Reshaping a nanobody against an Adlercreutzia DUF3006 protein

The target is a DUF3006 family protein from Adlercreutzia, possibly just one domain of it: MVLWGNIHGMDETNIIRDTLLEELERNERSQVIYAREIAVLPRGSVTVRMRAGHPYCYLKFREGDKVITQYVGPEEKVGDELRGNVERRRSLQDVLKRLRREHAFIEKALGRKHEA

The starting nanobody, numbered straight along its chain: QVQLVESGGGLVQPGGSLRLSCAASGFDILEYTMGWYRQAPGKQRELVARFFVFKPPDYADSVKGRFTISGDNAKNTVYLQMNSLKPEDTAVYYCNAVGLFRSSRGERPDYWGQGTQVTVSS

Predicted structure:
Amino acid sequence: MVLWGNIHGMDETNIIRDTLLEELERNERSQVIYAREIAVLPRGSVTVRMRAGHPYCYLKFREGDKVITQYVGPEEKVGDELRGNVERRRSLQDVLKRLRREHAFIEKALGRKHEA
Amino acid sequence: QVQLVESGGGLVQPGGSLRLSCAASGFDILEYTMGWYRQAPGKQRELVARFFVFKPPDYADSVKGRFTISGDNAKNTVYLQMNSLKPEDTAVYYCNAVGLFRSSRGERPDYWGQGTQVTVSS
Repeated sequence: MVLWGNIHGMDETNIIRDTLLEELERNERSQVIYAREIAVLPRGSVTVRMRAGHPYCYLKFREGDKVITQYVGPEEKVGDELRGNVERRRSLQDVLKRLRREHAFIEKALGRKHEA
Repeated sequence: QVQLVESGGGLVQPGGSLRLSCAASGFDILEYTMGWYRQAPGKQRELVARFFVFKPPDYADSVKGRFTISGDNAKNTVYLQMNSLKPEDTAVYYCNAVGLFRSSRGERPDYWGQGTQVTVSS
């Protein structure tokens, strides 16, 4: 049985700190993975335009202070996949937001600041 | 062949704006803490801004509210938007990249660009 006095010291604090550091690194590596997947998914919103009686899909997104509209393809060919990928990007952004909140919590528990 | 190339510097009047770019090659900026530093004549190099993947950017107190750091992962490029420029902002601006994770040798990679001159004068 470990005596209370022996685990009150720096050893118990170091074990907790080491556990938090491990969780921080796992969180950071997960964020890199999600950020990479987000970077290859279509950003913005899907817009459908009719041209000569046929529907075509476009992506509409902001780049700086400009709004860009990018042609993707015919609705019947790309519509379902494009909408699925836009929604997947949004879902991954929500996961990334949660991971960033956890990261901030762990850093606060470690007593860390933005300094280096 | 790691390379950091700064651009966008120049001469501007007080109150003006500039946008600096740092194009990275040979590594993925998502795995690095990217930063801008500056060195004015006769002064030590100082931190201006750091861009983190995991948390909000850091700014030196002297530039808060005027400068904004951002990244474009698809272009592997980091930007520094500098607004409301003052003569005190005159310096050579350097891009820096420090690895988020230690290498197998226990070191964090640390790379610097060549710098771009920013001059703010009337």

Every structure and every effect on binding here is a prediction model's presumably reasonable guess, and none has been measured.

The first step pairs F54L in CDR2 with F101I in CDR3. The binder's Phe54 rests against the target's Glu28, Gln31, Val32 and His103, and its Phe101 against Glu28, Arg29 and Val32. With these swaps, predicted binding weakens, so the starting design remains the incumbent. The variant has no reliable placement. Shrinking both rings at once may leave too little surface against the target helix.

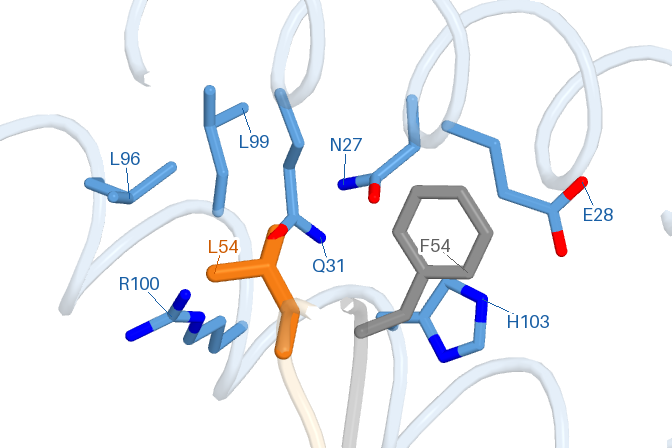
F54L laid onto the earlier pose near the target's Glu28, Gln31 and His103, with the old side chain gray, the new one orange and target residues blue. Here and below, any dashes link polar atoms that lie close in one sampled model; the text follows the consensus of the predictions, so the two can differ.

Step two combines E31W with F54Q. The binder's Glu31, in CDR1, forms a salt bridge with the target's Arg36, while Phe54 supplies CDR2's packing. Modelled engagement of the target wanes, and the variant's position is uncertain. Tryptophan cannot replace the charge and glutamine is more polar than the ring, so either could be responsible.

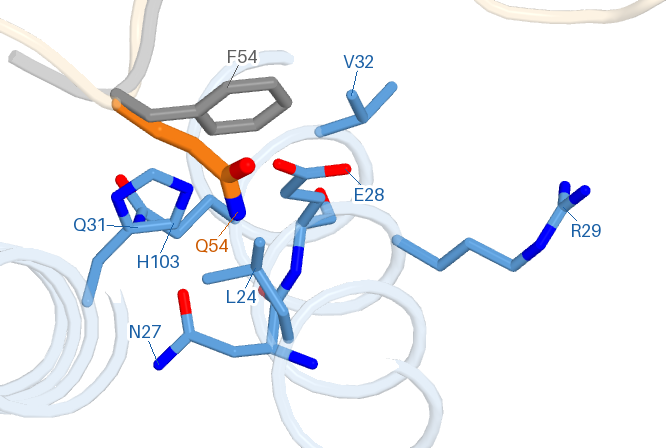
F54Q superimposed on the earlier pose, with the target's Glu28, Gln31, Val32 and His103.

Next come E31T and R50F. These replace the same salt-bridging glutamate and CDR2's Arg50, which only grazes Glu115 and Ala116 in the target's tail. The binder's predicted affinity falls. No dependable complex emerges, perhaps because threonine is too short and lacks the charge to hold the target's Arg36.

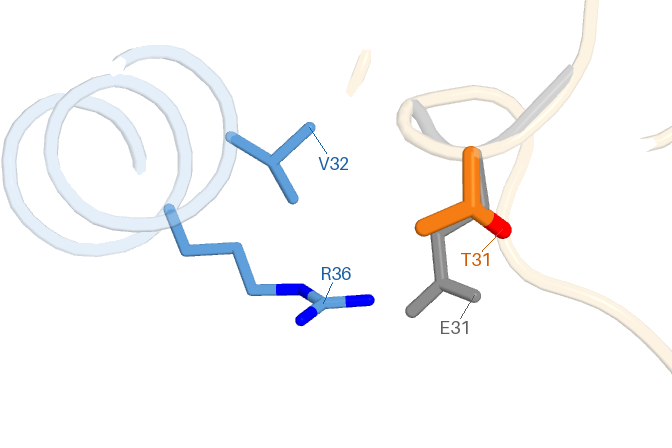
E31T overlaid on the earlier pose beside the target's Val32 and Arg36.

Step four tries E31N with F52K, again removing the acid that pairs with the target's Arg36. The binder's Phe52, in CDR2, has no lasting contact with the target. With this pair, computed binding weakens and the docking is unclear. All three Glu31 replacements lose its negative charge, a plausible common cause, though each comes with a second swap.

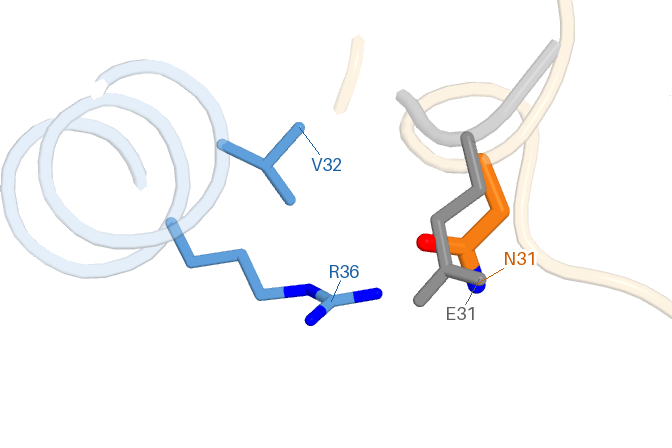
E31N on the earlier pose, with the target's Val32 and Arg36.

R50T and F101Y follow, changing the arginine that brushes the target's tail and the ring that lies on its Glu28, Arg29 and Val32. Engagement is predicted to wane. Tyrosine adds only a hydroxyl, and without a trustworthy structure, the contacts cannot explain the result.

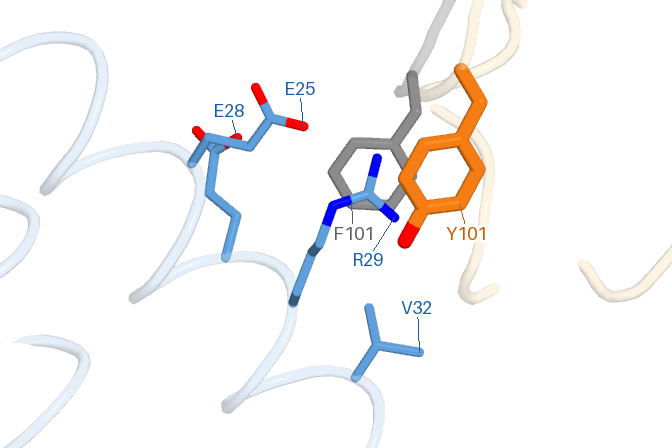
F101Y laid onto the earlier pose among the target's Glu25, Glu28, Arg29 and Val32.

Step six makes R50L and K55I, both in CDR2. Arg50 hardly reaches the target, but Lys55 forms a salt bridge with the target's Glu107. Expected affinity falls, and the model cannot place the variant with confidence. Losing two positive charges near target glutamates may cost some attraction.

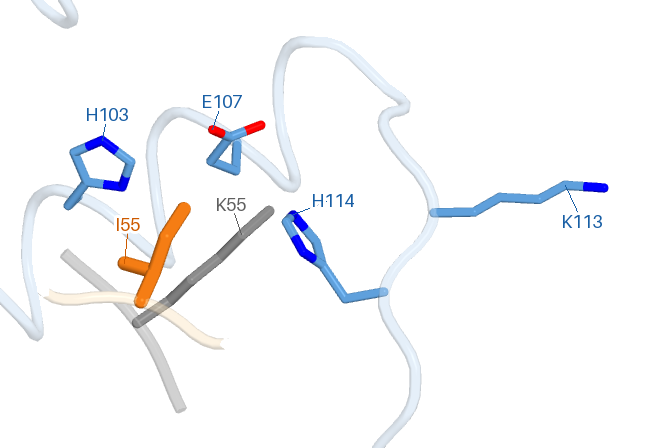
K55I with the target's His103, Glu107, Lys113 and His114.

Step seven brings D58N and F101S. The binder's Asp58, in CDR2, makes no consistent contact, whereas Phe101 covers the target's Glu28, Arg29 and Val32. With these two, modelled binding weakens. The orientation is unresolved, but serine is a reasonable suspect, since it offers almost no nonpolar surface to the target's valine.

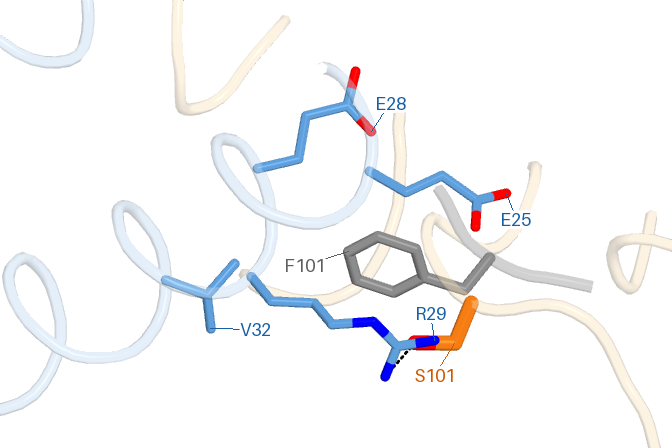
F101S facing the target's Glu25, Glu28, Arg29 and Val32.

Step eight uses F54L and F101L, replacing the two rings that share the target's Glu28 and Val32. Predicted engagement wanes, with no clear binding arrangement. Leucine keeps both positions hydrophobic, so the trouble may lie in the combined change of size and shape.

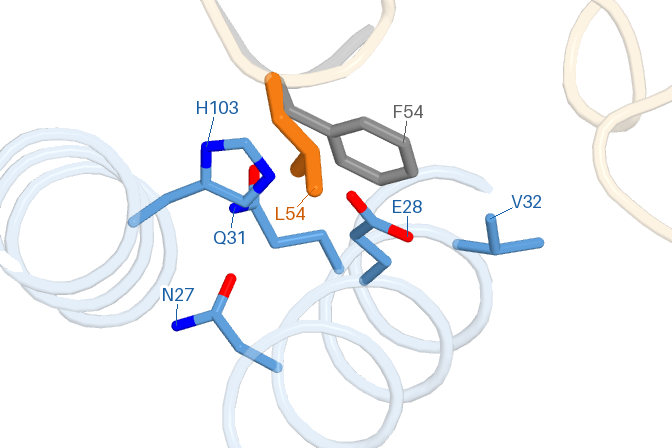
F54L superimposed on the earlier pose near the target's Glu28, Gln31, Val32 and His103.

Then come D28Q and V53W. The binder's Asp28, in CDR1, makes a second salt bridge to the target's Arg36, and Val53, in CDR2, has a backbone hydrogen bond with the target's Arg100. Computed affinity falls and the placement is doubtful. Glutamine gives up the charge, and a bulky tryptophan could push the loop out of hydrogen-bonding range.

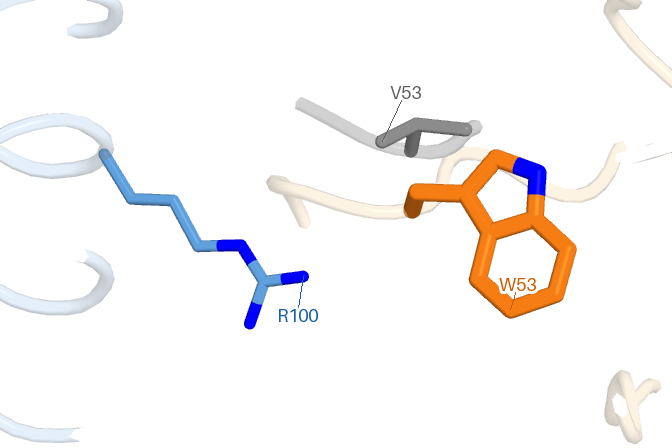
V53W overlaid on the earlier pose next to the target's Arg100.

Step ten joins F54L to K55G, altering the ring against the target's Gln31 and His103 and the lysine paired with its Glu107. With both swaps, binding is expected to weaken. The model finds no convincing fit. Glycine removes the salt bridge and may also loosen CDR2.

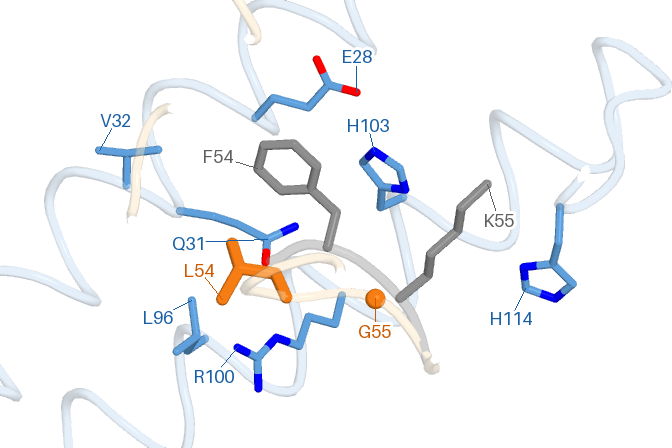
F54L and K55G on the earlier pose, with the target's Glu28, Gln31, His103 and His114.

Step eleven makes V53I and F54L, at the CDR2 residues that hydrogen-bond to the target's Arg100 and lean on its Glu28, Gln31, Val32 and His103. Modelled engagement wanes. Both swaps are conservative, and the uncertain structure offers no explanation.

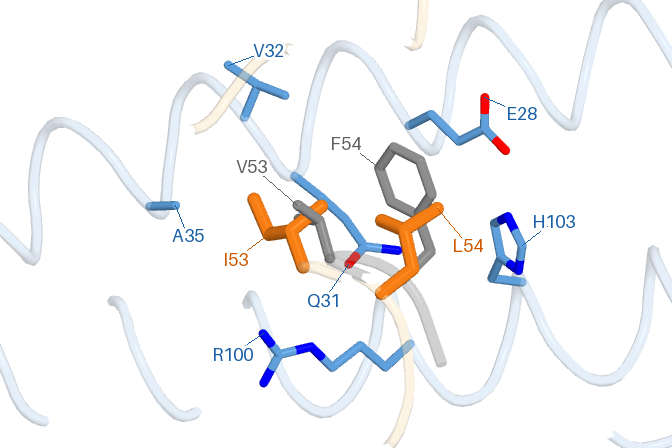
V53I and F54L with the target's Gln31, Val32, Ala35, Arg100 and His103.

F54I and F101I come next, again replacing both rings around the target's Glu28 and Val32. Predicted affinity falls, and the variant lacks a settled position. As in steps one and eight, two smaller side chains may fit poorly when nothing else in the loops changes.

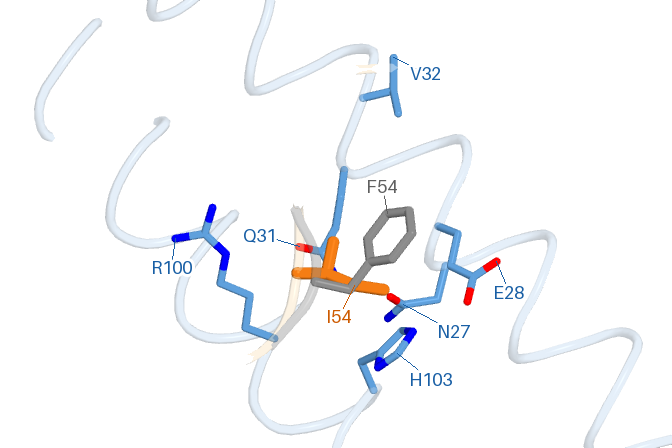
F54I laid onto the earlier pose near the target's Glu28, Gln31, Val32 and His103.

Step thirteen pairs F52L with F54R. Phe52 has no stable partner on the target, while Phe54 touches Glu28, Gln31, Val32 and His103. With this combination, computed binding weakens and no reliable geometry appears. Arginine could in principle pair with the target's Glu28, but putting a charge in a packing position may cost more than it returns.

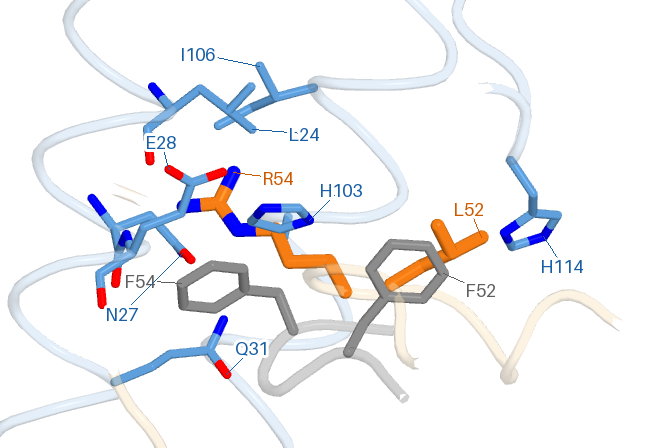
F54R and F52L superimposed on the earlier pose, with the target's Glu28, Gln31, His103 and His114.

Step fourteen combines V53W and F101E, changing the binder's link to the target's Arg100 and its cover over Glu28, Arg29 and Val32. Engagement wanes in the prediction, leaving the docking ambiguous. Besides the tryptophan's bulk, the new acid could be repelled by the target's Glu25 and Glu28.

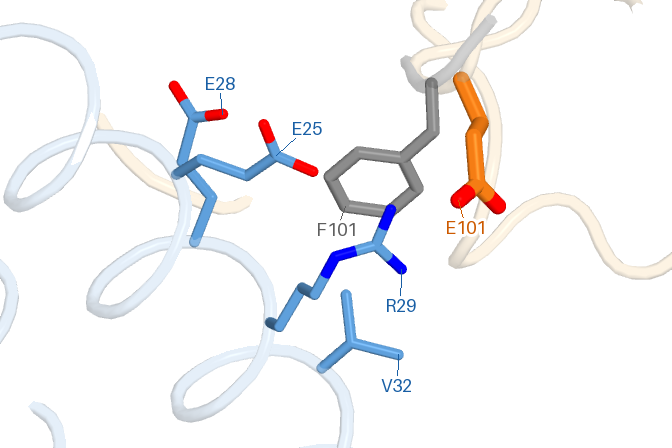
F101E overlaid on the earlier pose among the target's Glu25, Glu28, Arg29 and Val32.

Step fifteen tries D28E and K55M, at the binder residues that form salt bridges with the target's Arg36 and Glu107, respectively. Expected affinity falls, and the complex is poorly defined. The longer acid may sit less well, or methionine's lack of charge may matter.

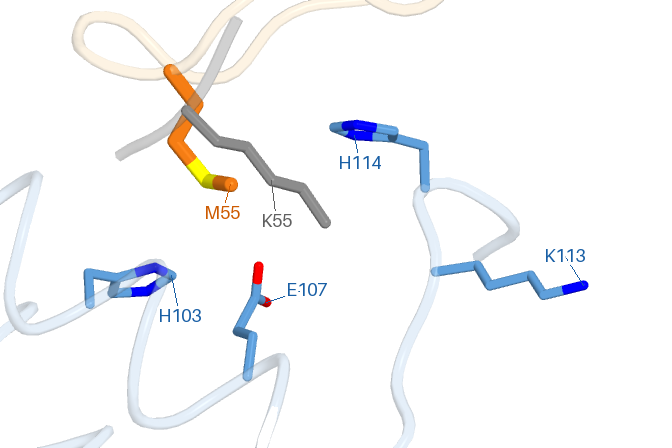
K55M on the earlier pose beside the target's His103, Glu107, Lys113 and His114.

Step sixteen makes F52S and F54L. Phe52 has no regular contact with the target, and Phe54 lies against its Glu28, Gln31, Val32 and His103. With these swaps, predicted binding improves greatly, and the variant becomes the incumbent.

Ser52 also makes no steady contact, and Leu54 keeps only the target's Glu28 and Gln31. The new contacts belong to the unchanged Val53 between them, which now nestles against the target's Gln31, Val32 and Ala35. Removing two bulky neighbours may let this small hydrophobic residue settle onto the helix. F54L lost ground with each of its earlier partners, which suggests that Ser52 matters, but neither swap is tested alone.

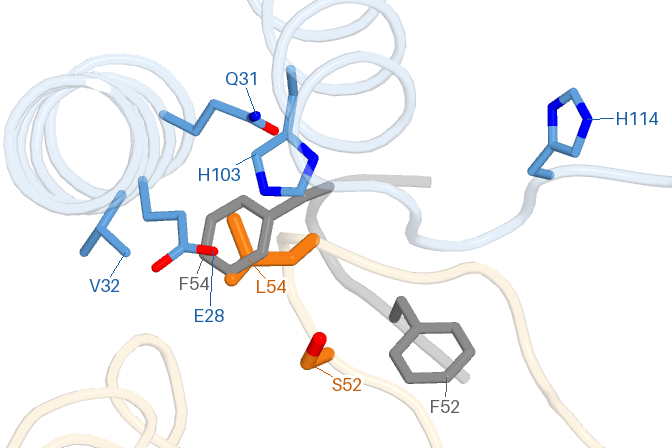
F52S and F54L with the target's Glu28, Gln31, Val32, His103 and His114.

Building on Ser52 and Leu54, step seventeen adds L100Y and F101Q in CDR3. The binder's Leu100 just brushes the target's Val32, while Phe101 sits on Glu28, Arg29 and Val32. Modelled engagement wanes sharply, so the incumbent stays. No credible placement remains. Glutamine may be too polar for the patch around the valine, and tyrosine may crowd it.

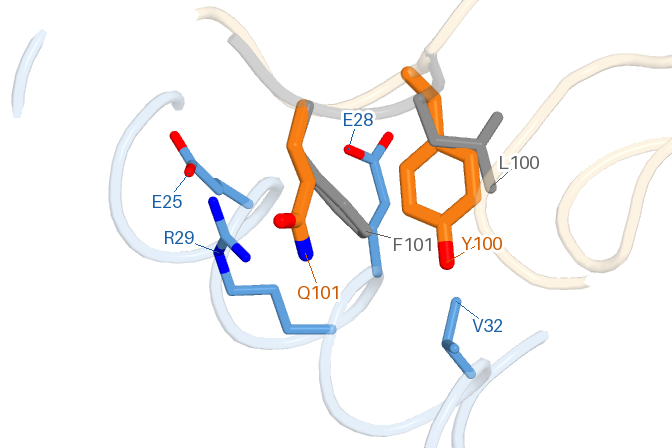
F101Q and L100Y laid onto the earlier pose near the target's Glu25, Glu28, Arg29 and Val32.

Step eighteen applies K55R and F101S to the same incumbent, replacing the lysine paired with the target's Glu107 and the ring over its Glu28, Arg29 and Val32. Computed affinity falls steeply, and the binder's position becomes uncertain. Arginine preserves the charge, so the packing lost with serine is the likelier cause, though the two effects cannot be separated.

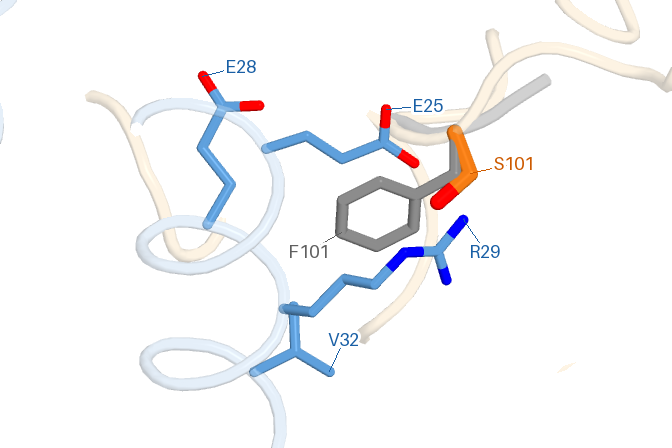
F101S superimposed on the earlier pose, facing the target's Glu25, Glu28, Arg29 and Val32.

Step nineteen pairs F101I with R102I in CDR3. Phe101 contacts the target's Glu28, Arg29 and Val32, while Arg102 has no persistent partner. With this pair, predicted binding improves, and the variant takes over as the incumbent.

The binder shifts on the target. Ile101 keeps the ring's partners and adds Glu25, while Ile102 lies against Leu24, Glu25 and Glu28 and makes a backbone hydrogen bond with Glu28. The binder's Leu100 now presses on Val32, and its Gly106 gains a backbone hydrogen bond with the target's Arg112. In CDR2, the backbone bond to the target's Arg100 passes from Val53 to Leu54, Val53 leaves Gln31, and Leu54 leaves Glu28.

The two isoleucines probably form a continuous hydrophobic surface along the helix, where even glutamate and arginine offer carbon-rich stems to rest on. F101I fared worse in steps one and twelve, without Ser52 or Ile102, so its value seems to depend on context.

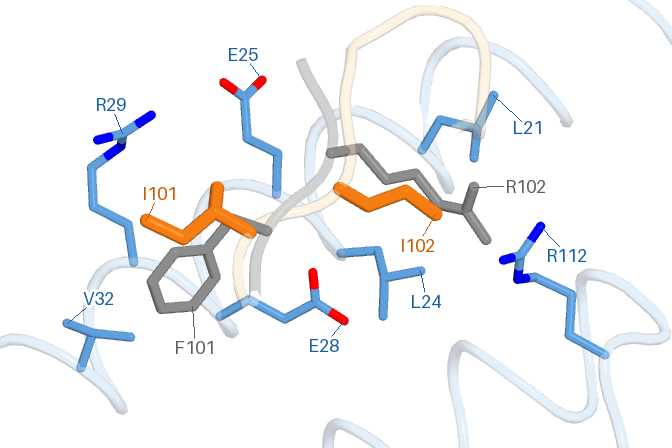
F101I and R102I, with the old binder laid onto the new pose, beside the target's Leu24, Glu25, Glu28, Arg29 and Val32.

That variant is the best overall, carrying F52S, F54L, F101I and R102I. It is predicted to bind far better than the start, with moderate confidence in its interface: QVQLVESGGGLVQPGGSLRLSCAASGFDILEYTMGWYRQAPGKQRELVARFSVLKPPDYADSVKGRFTISGDNAKNTVYLQMNSLKPEDTAVYYCNAVGLIISSRGERPDYWGQGTQVTVSS

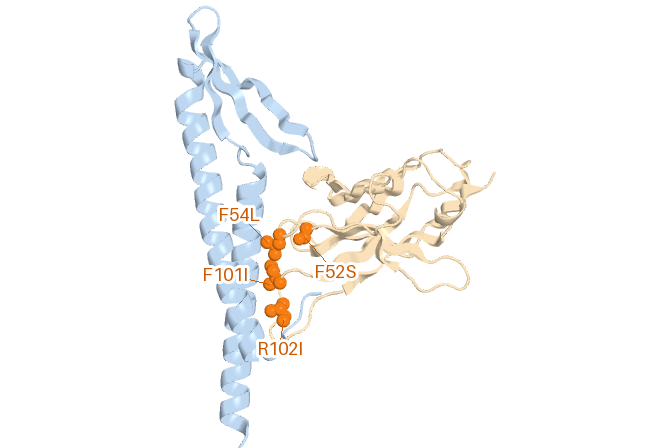
The whole final complex, with the target pale blue, the binder pale orange and the side chains that differ from the start as orange spheres.

For this target, the predictions favor hydrophobic coverage of the helix from Leu24 to Arg36. The binder's Leu100, Ile101 and Ile102 cover the stretch from Leu24 to Val32, while its Val53 and Leu54 meet Gln31, Val32 and Ala35. Medium-sized aliphatic side chains suit these positions in combination, with a small serine at binder position 52. Backbone hydrogen bonds with the target's Glu28, Arg100 and Arg112 appear to help hold the loops in place.

Complementary charges complete the predicted interface. The binder's Asp28 pairs with the target's Arg36, with Leu30 resting alongside, and its Arg108 pairs with the target's Glu28, though it also sits near the like-charged Arg112. The starting salt bridges from the binder's Glu31 and Lys55 are not among the final contacts, but every variant replacing either residue fared worse, so keeping them is the cautious choice.

The predictions argue against polar or charged side chains at binder positions 54 and 101, tryptophan at 53, and shrinking both original contact rings with no other change. Since every swap comes with a partner, these preferences are best read as applying to combinations of residues.